The target is the DUF305 domain-containing protein from Burkholderiales, which may be shown here as a single domain: MPPAMMSKDSQNMKMDQHSTAMHKSMMSGMDDMKKLPMSGDVDRDFAVMMRAHHQQGVNMAETQLLHGKSAEMKAMAKNIIKAQKKEIAKFDQWLAKQSTR
The starting binder is a nanobody, and both chains are numbered sequentially as shown: QVQLVESGGGLVQAGGSLRLSCAASGSISNDYVAGWYRQAPGKQRELVAAILSSGSLIYADSVKGRFTISRDNAKNTVYLQMNSLKPGDTAVYYCNLIRVTEDDVLEYWGQGTQVTVSS

Modelled complex:
Amino acid sequence: MPPAMMSKDSQNMKMDQHSTAMHKSMMSGMDDMKKLPMSGDVDRDFAVMMRAHHQQGVNMAETQLLHGKSAEMKAMAKNIIKAQKKEIAKFDQWLAKQSTR
Amino acid sequence: QVQLVESGGGLVQAGGSLRLSCAASGSISNDYVAGWYRQAPGKQRELVAAILSSGSLIYADSVKGRFTISRDNAKNTVYLQMNSLKPGDTAVYYCNLIRVTEDDVLEYWGQGTQVTVSS
């Protein structure tokens, strides 16, 4: 094994800046969810909160597409984006119908 | 079919500024991730800046505070404003768009534009 291969990679134990950025984005999203207004109607509150949660999942998956190294994890990220955007659209549609009552 | 054309590169002295543009031909929705990558000779391509579909921004540490990514969806164009340029910013810059919808995730790349920063 070449010494240069052992010395640089094994000694550079830096946190991946993209993994750190993903974690910070998740924590910020959780703070934003704490600020969501609660109506007291459990169905409306579920739709609002779960939509916000799904948006954070989409943000995380998009970051994986930009920075990820694993084809398997990128494929999972693509599937997550499609599924959660579809559910976000359903939550938005349901919420819009509630305001017309 | 989406085609991306980068423009705005060139030769600039250290400390100067350039604004890169990435114009998309064809129809794209507002649901996309946009990114600028760069690759210097003999180095790996690296992400410089990105806008997520939510509008959230990502910057590489080496450009934070100097570069600004933005977009104009009416013109289907993504920009990279590069200020306080250094010789180490010399690279080919590539635009990347990832269309992210409930049905599709489709990736597009431009051909690149050269940025050269002289000392």
Every structure and outcome below is a computed opinion of the interface, not a laboratory result.

Round 1 took the starting design as its parent and brought in V33T in CDR1, L52F in CDR2, and I98V and V100I in CDR3. Predicted affinity fell sharply, and the parent stayed. In the parent, V33 lay against the target's E62 and L66, L52 against N59, I98 against L65, and V100 against I81 and K85. With the four substitutions the model no longer settled on a placement, so no new contacts can be read. Threonine is more polar than valine and probably suited L66 less well, but no single change can be blamed.

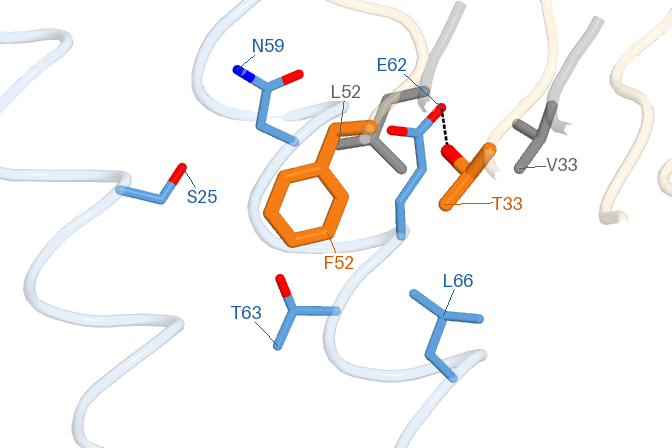
Close-up of V33T and L52F near the target's N59, E62, T63 and L66, with the old side chains in gray, the new ones in orange and the target's residues in blue. The close-ups each come from a single predicted structure, whose polar contacts are dashed; the text goes by what most predictions agree on, which may be fewer bonds.

Round 2 combined D31Y in CDR1, L52I in CDR2, and I98L and E102D in CDR3. The modelled interface deteriorated badly, and none of the four was kept. The parent's D31 formed a salt bridge with the target's K85, while E102 lay along K85 and K86. L52 and I98 sat against N59 and L65. The prediction lost its hold on all of these. Tyrosine carries no negative charge to pair with K85, which may have contributed.

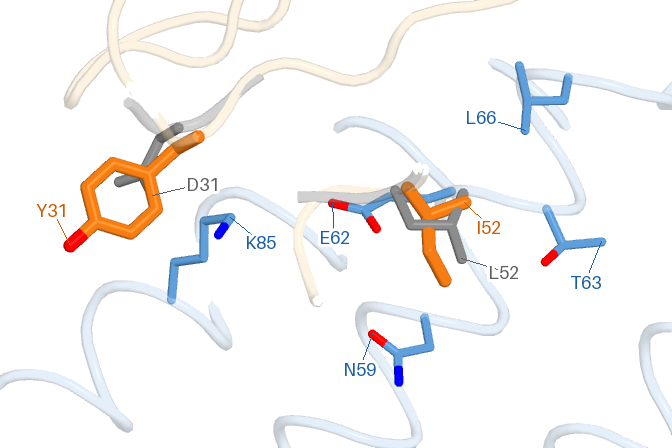
Close-up of D31Y and L52I, with the target's N59, E62, T63, L66 and K85.

Round 3 made V33R in CDR1, S56N and I58H in CDR2, and T101D in CDR3. Computed binding went down by a wide margin, leaving the parent unchanged. V33 had a real contact to lose, against the target's E62 and L66. The other three positions only skirted the surface: S56 by N59, I58 by T63, L66 and H67, and T101 by K82 and K85. No trustworthy placement came back. A charged arginine was probably a poor match for greasy L66, though the round doesn't isolate it.

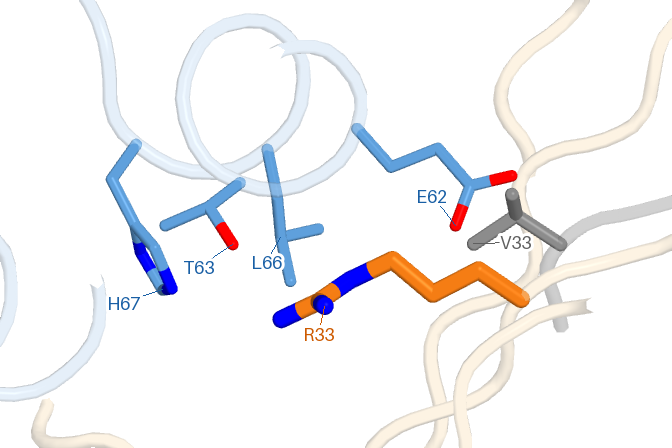
Close-up of V33R beside the target's E62, T63, L66 and H67.

Round 4 tried L52R and S53K in CDR2 with I98Y in CDR3. The variant came out far behind in the prediction and was dropped. In the parent, S53 hydrogen-bonded to the target's E62 through both its backbone and its side chain, between L52's contact with N59 and I98's with L65. The model could not place the new side chains reliably. All three are bulkier than the ones they replaced, so crowding is a plausible cause.

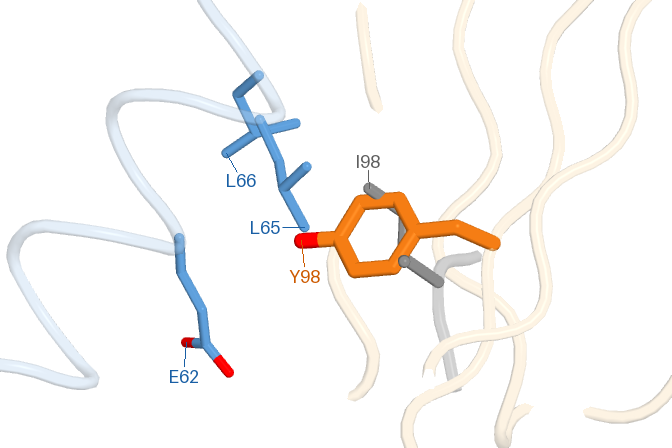
Close-up of I98Y with the target's E62, L65 and L66.

Round 5 changed two CDR3 residues, T101K and D103A. The pair underperformed in silico, clearly though not drastically, and the parent stood. T101 had lightly touched the target's K82 and K85, and D103 had touched K82. K101 held no steady contact, A103 kept only its light touch, and the neighboring E102 lost its contact with K85. A lysine facing target lysines probably met like-charge repulsion, but the loss of D103's negative charge came in the same step.

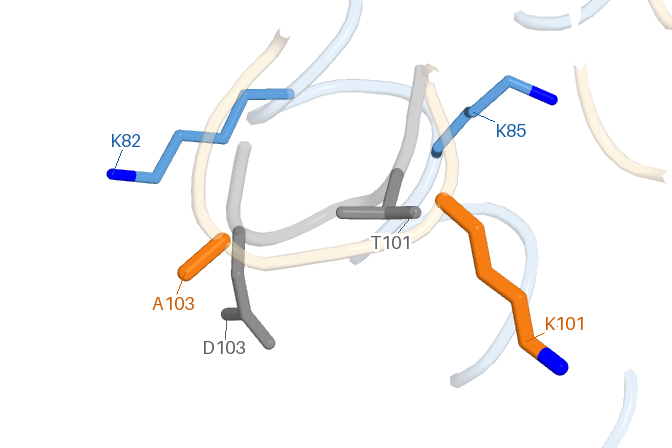
Close-up of T101K and D103A near the target's K82 and K85.

Round 6 carried V33I in CDR1 and N96D, E102R and V105A in CDR3. Predicted affinity fell, and the parent was retained. I33 still lay against the target's E62 and L66, and A105 still reached K78, as V105 had. N96's light touch on L66 disappeared with the aspartate. R102 kept only a slight contact with K82, where E102 had covered K85 and K86. The whole pose shifted, V100 moved from K85 to K82, and D31 lost its salt bridge. Reversing the charge at 102 beside target lysines is a likely contributor.

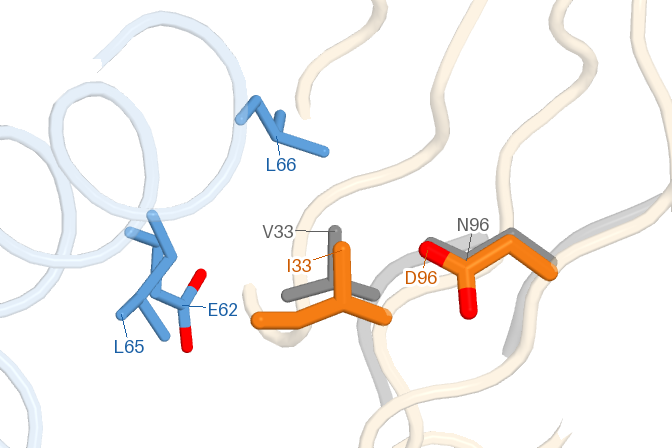
Close-up of V33I and N96D with the target's E62, L65 and L66.

Round 7 returned to the same CDR3 pair with T101I and D103L. The modelled interface deteriorated clearly, and neither change was carried forward. Both new side chains lost steady contact with the target, where T101 had brushed K82 and K85 and D103 had brushed K82. The damage spread along the loop: V100 came away from K85, and E102 from both K85 and K86. Greasy side chains were probably a poor exchange for polar ones so close to lysines.

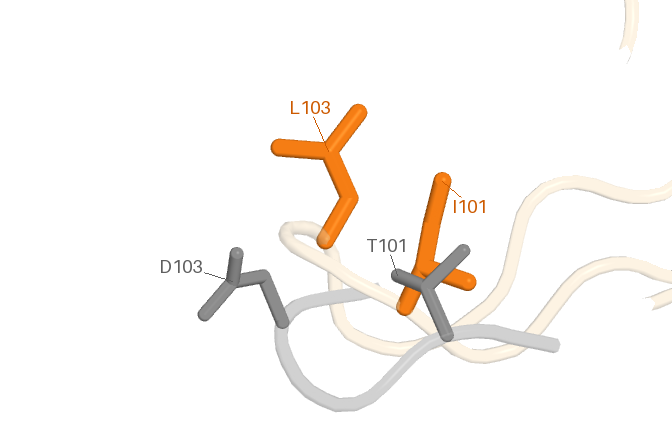
Close-up of T101I and D103L, with the old binder laid onto the new pose and no target residue close enough to be drawn.

Round 8 joined D31N in CDR1, S54R in CDR2, and I98Y and T101I in CDR3. Computed binding dropped heavily, so the parent remained. S54 had hydrogen-bonded to the target's N59, D31 had its salt bridge with K85, I98 covered L65, and T101 brushed K82 and K85. None of this could be traced in the variant, whose placement was unreliable. Asparagine is close to aspartate in size but has no charge, so losing the pairing with K85 may be part of the explanation.

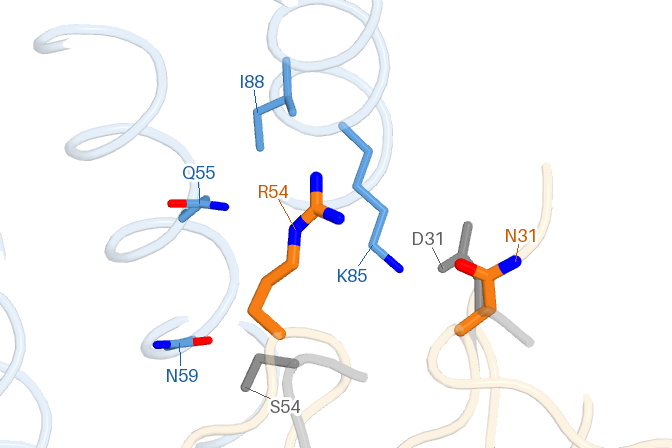
Close-up of D31N and S54R, with the target's Q55, N59, K85 and I88.

Round 9 put L52F and I58V into CDR2 and E102M and D104G into CDR3. This set did far worse than the parent in the prediction and went no further. L52 had rested on the target's N59 and E102 on K85 and K86, while I58 and D104 made only slight contacts, D104's being with K82. Again the model offered no dependable pose. Glycine removes a negative charge next to K82, a possible cost, but the four changes cannot be separated.

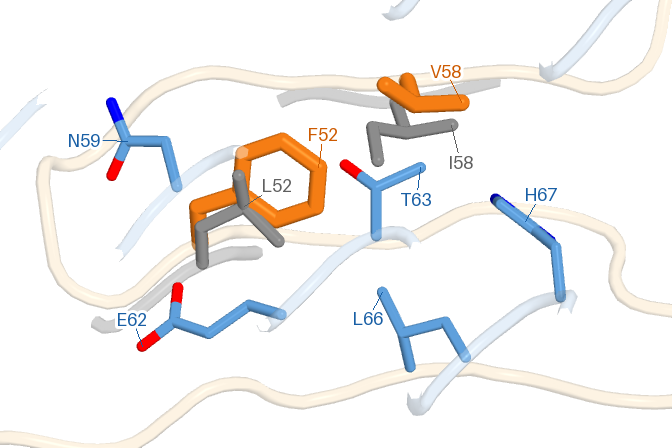
Close-up of L52F and I58V near the target's N59, E62, T63, L66 and H67.

Round 10 brought together L52V and S53A in CDR2 with T101I and V105T in CDR3. Predicted affinity fell steeply, and the parent held. At stake were L52's contact with the target's N59, S53's hydrogen bonds to E62, V105's contact with K78 and T101's light touch on K82 and K85. The binder's position became uncertain, taking all of them with it. Alanine has no side-chain group to hydrogen-bond with E62, which may have hurt.

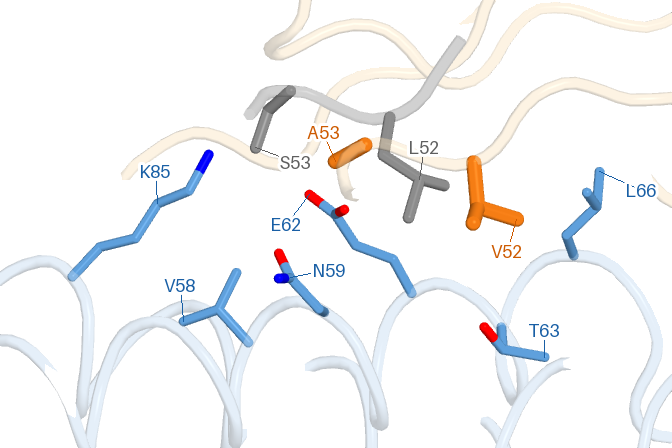
Close-up of L52V and S53A with the target's V58, N59, E62, T63, L66 and K85.

Round 11 introduced D31G in CDR1 and A50V, L52S and S53R in CDR2. The result trailed the parent by a large margin in silico, and nothing was kept. A50 had sat against the target's L66, beside L52 on N59 and S53 on E62, with D31 paired to K85. The variant had no pose the model stood behind. Glycine has no side chain with which to form that salt bridge, one likely loss among several.

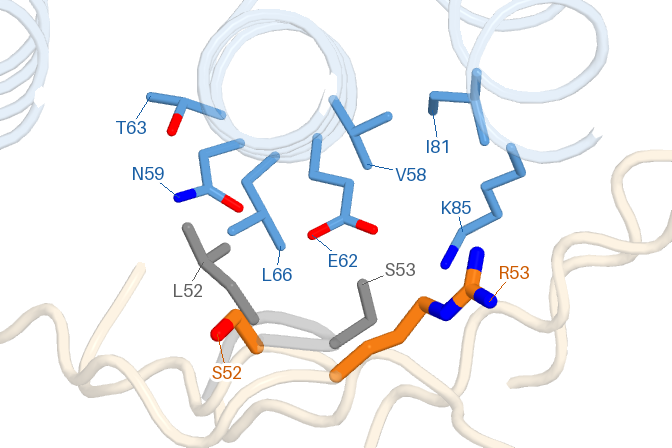
Close-up of L52S and S53R, with the variant laid onto the earlier design's pose, near the target's V58, N59, E62, T63, L66, I81 and K85.

Round 12 made I58Y in CDR2 and V100T and T101S in CDR3. The modelled interface improved, and all three substitutions passed into a new parent. Where I58 had only grazed the target, Y58 hydrogen-bonded to Q17 and lay against A21 and H67. T100 kept V100's contact with I81 and gained hydrogen bonds to K85 from both backbone and side chain. S101 still touched the surface only lightly. Nearby, L52 reached E62 and D61 reached Q17, while S54 lost its hydrogen bond to N59. The new hydroxyls at 58 and 100 could form polar contacts that isoleucine and valine could not, a likely source of the gain.

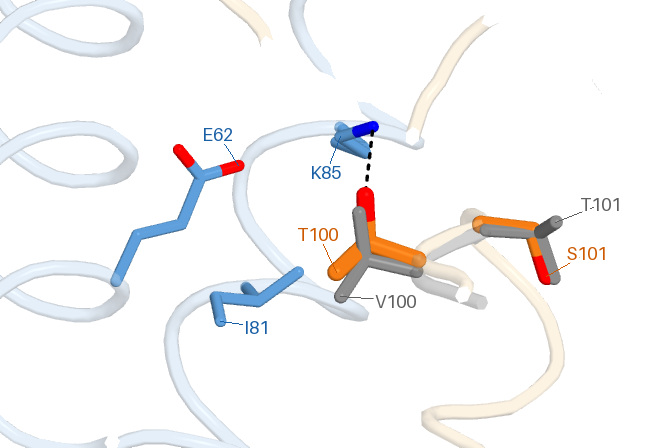
Close-up of V100T and T101S beside the target's E62, I81 and K85.

Round 13 tested V33Y in CDR1, Y58I and Y59R in CDR2, and I98T in CDR3 on this new parent. Computed binding went down, and the parent was left as it was. Y33 kept the contacts with the target's E62 and L66 and added L65. I58, back to its original identity, lost the hydrogen bond to Q17 and the contact with A21. R59 and T98 had no steady contact, so I98's hold on L65 was gone. Isoleucine's inability to hydrogen-bond through its side chain fits the loss at 58, though three other changes came with it.

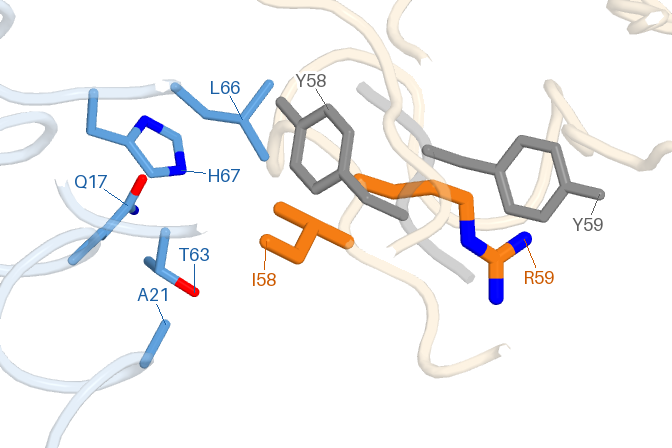
Close-up of Y58I and Y59R with the target's Q17, A21, T63, L66 and H67.

Round 14 set S54R in CDR2 alongside N96Y and T100I in CDR3. Predicted affinity was about level with the parent, which therefore stayed. R54 lay against the target's Q55 but came close to R51, another positive charge. Y96 made a fuller contact with L66 than N96 had. I100 gave up T100's hydrogen bonds to K85 and lay against K85 and I81 instead, while E102 left K85 and K86. Extra packing may have offset the lost polar contacts.

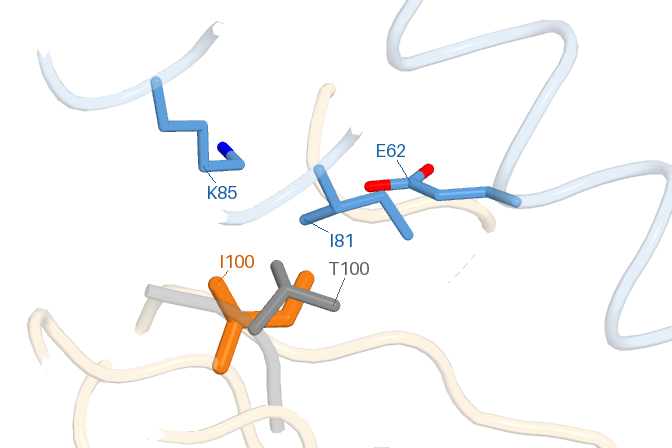
Close-up of T100I near the target's E62, I81 and K85.

Round 15 paired S54D in CDR2 with E102A in CDR3. The prediction showed no real difference, and neither change was adopted. D54 hydrogen-bonded to the target's N59, which S54 in this parent had only touched. A102 still lay against K85 and K86, just as E102 had. The negative charge at 102 was apparently not essential, though an effect from D54 could have masked a small cost.

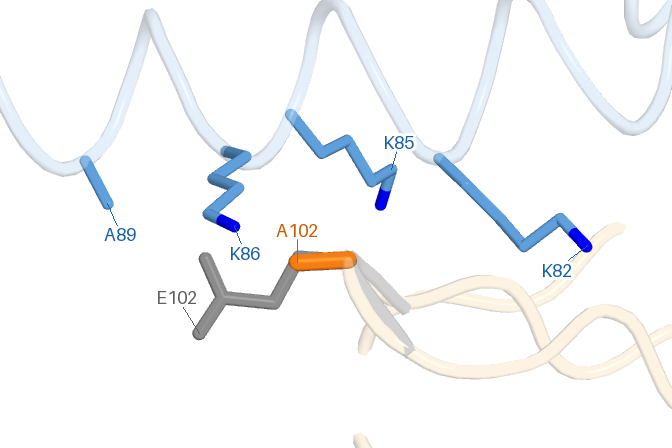
Close-up of E102A with the target's K82, K85, K86 and A89.

Round 16 combined S29G in CDR1, Y58Q in CDR2, and E102A and E107S in CDR3. The variant outperformed the parent in silico, and all four substitutions were carried forward. Q58 exchanged Y58's contacts with the target's Q17, A21 and H67 for hydrogen bonds to T63 and H67. A102 again kept its place against K85 and K86, and positions 29 and 107 had no steady contact before or after. T100 added a hydrogen bond to E62, and S54 regained its own to N59, while L52 left E62 and D61 left Q17. Glutamine's polar side chain probably suited T63 and H67, but the gain belongs to the set.

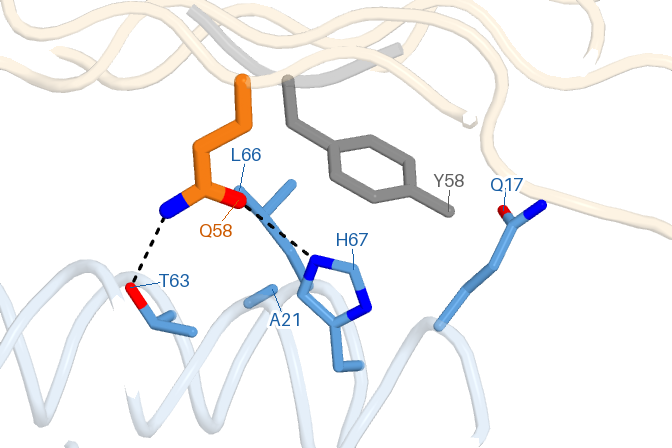
Close-up of Y58Q beside the target's Q17, A21, T63, L66 and H67.

Round 17 placed L52M and S53N in CDR2 and S101K and V105L in CDR3. The modelled interface deteriorated severely, and the parent was kept. In that parent, S53 hydrogen-bonded to both E62 and K85 of the target, V105 covered K78 and I81, L52 lay on N59, and S101 lightly touched I81, K82 and K85. The model gave no convincing placement for the replacements. Lysine at 101 probably brought like charges together again, but three other changes share the blame.

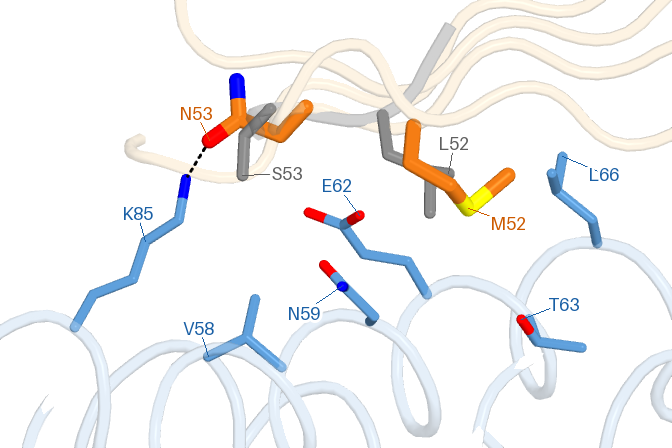
Close-up of L52M and S53N with the target's V58, N59, E62, T63, L66 and K85.

Round 18 made S54A in CDR2 and S101T in CDR3. The pair came out ahead in the prediction, and both were adopted. A54 lost S54's hydrogen bond to the target's N59 and only touched N59 and Q55. T101, the original residue restored, made the same light contacts with I81, K82 and K85 as S101 had. These contacts don't explain the gain, and the two changes were not tested apart.

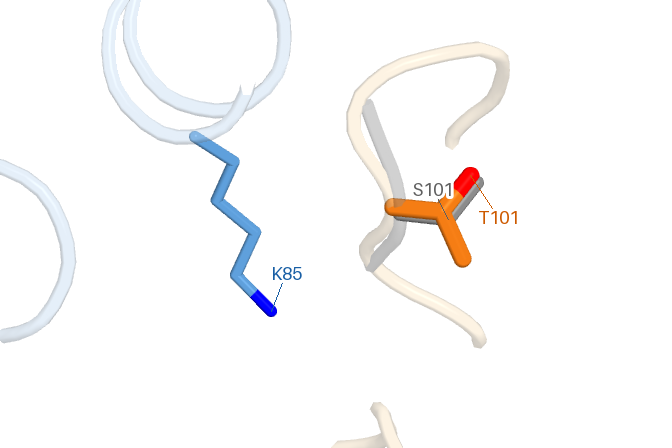
Close-up of S101T near the target's K85.

The design from round 18 was the overall best, with predicted binding far better than the start. It differs from the starting binder by S29G, S54A, I58Q, V100T, E102A and E107S: QVQLVESGGGLVQAGGSLRLSCAASGSIGNDYVAGWYRQAPGKQRELVAAILSAGSLQYADSVKGRFTISRDNAKNTVYLQMNSLKPGDTAVYYCNLIRTTADDVLSYWGQGTQVTVSS

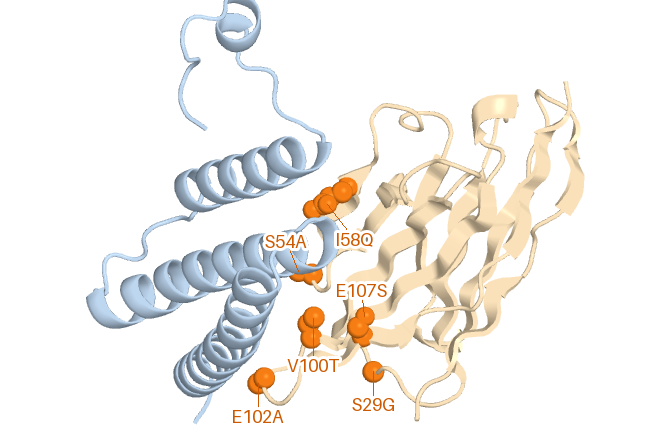
The whole final complex, with the target in pale blue, the binder in pale orange and the side chains that differ from the start as orange spheres.

The predictions favor a binder that covers two neighboring parts of this helical target: the patch around N59, E62, L65 and L66, and the lysine-rich stretch from K78 to K86.

On the first part, they favor keeping L52 against N59. Every replacement there, whether larger, smaller, polar or charged, came in a round that lost its pose, though never alone. S53, bonded to E62, was changed only alongside L52, so its own importance is less certain. V33 and A50 suit L66 with small, greasy side chains. Isoleucine and tyrosine at 33 kept the contact but appeared in weaker sets, and A50 was varied only once. I98 covers L65, and no replacement accompanied a gain. Position 58 favors a side chain that can hydrogen-bond: tyrosine and then glutamine arrived with improvements, while a return to isoleucine came with a decline.

On the lysine side, the predictions favor D31 for its salt bridge with K85, since every set that removed its charge fell far behind. Threonine at 100 can hydrogen-bond to K85 and E62, though isoleucine was roughly level in one mixed round. A small, polar threonine or serine suits 101, where lysine and isoleucine appeared only in losing sets. Alanine is tolerated at 102, so an acid is not required there, but arginine is best avoided. Keeping D103 and V105 is the cautious choice, as no set that changed either one gained.

Position 54 is permissive, and its hydrogen bond to N59 seems dispensable. Above all, the predictions warn against adding positive charge beside the lysines and against disturbing L52.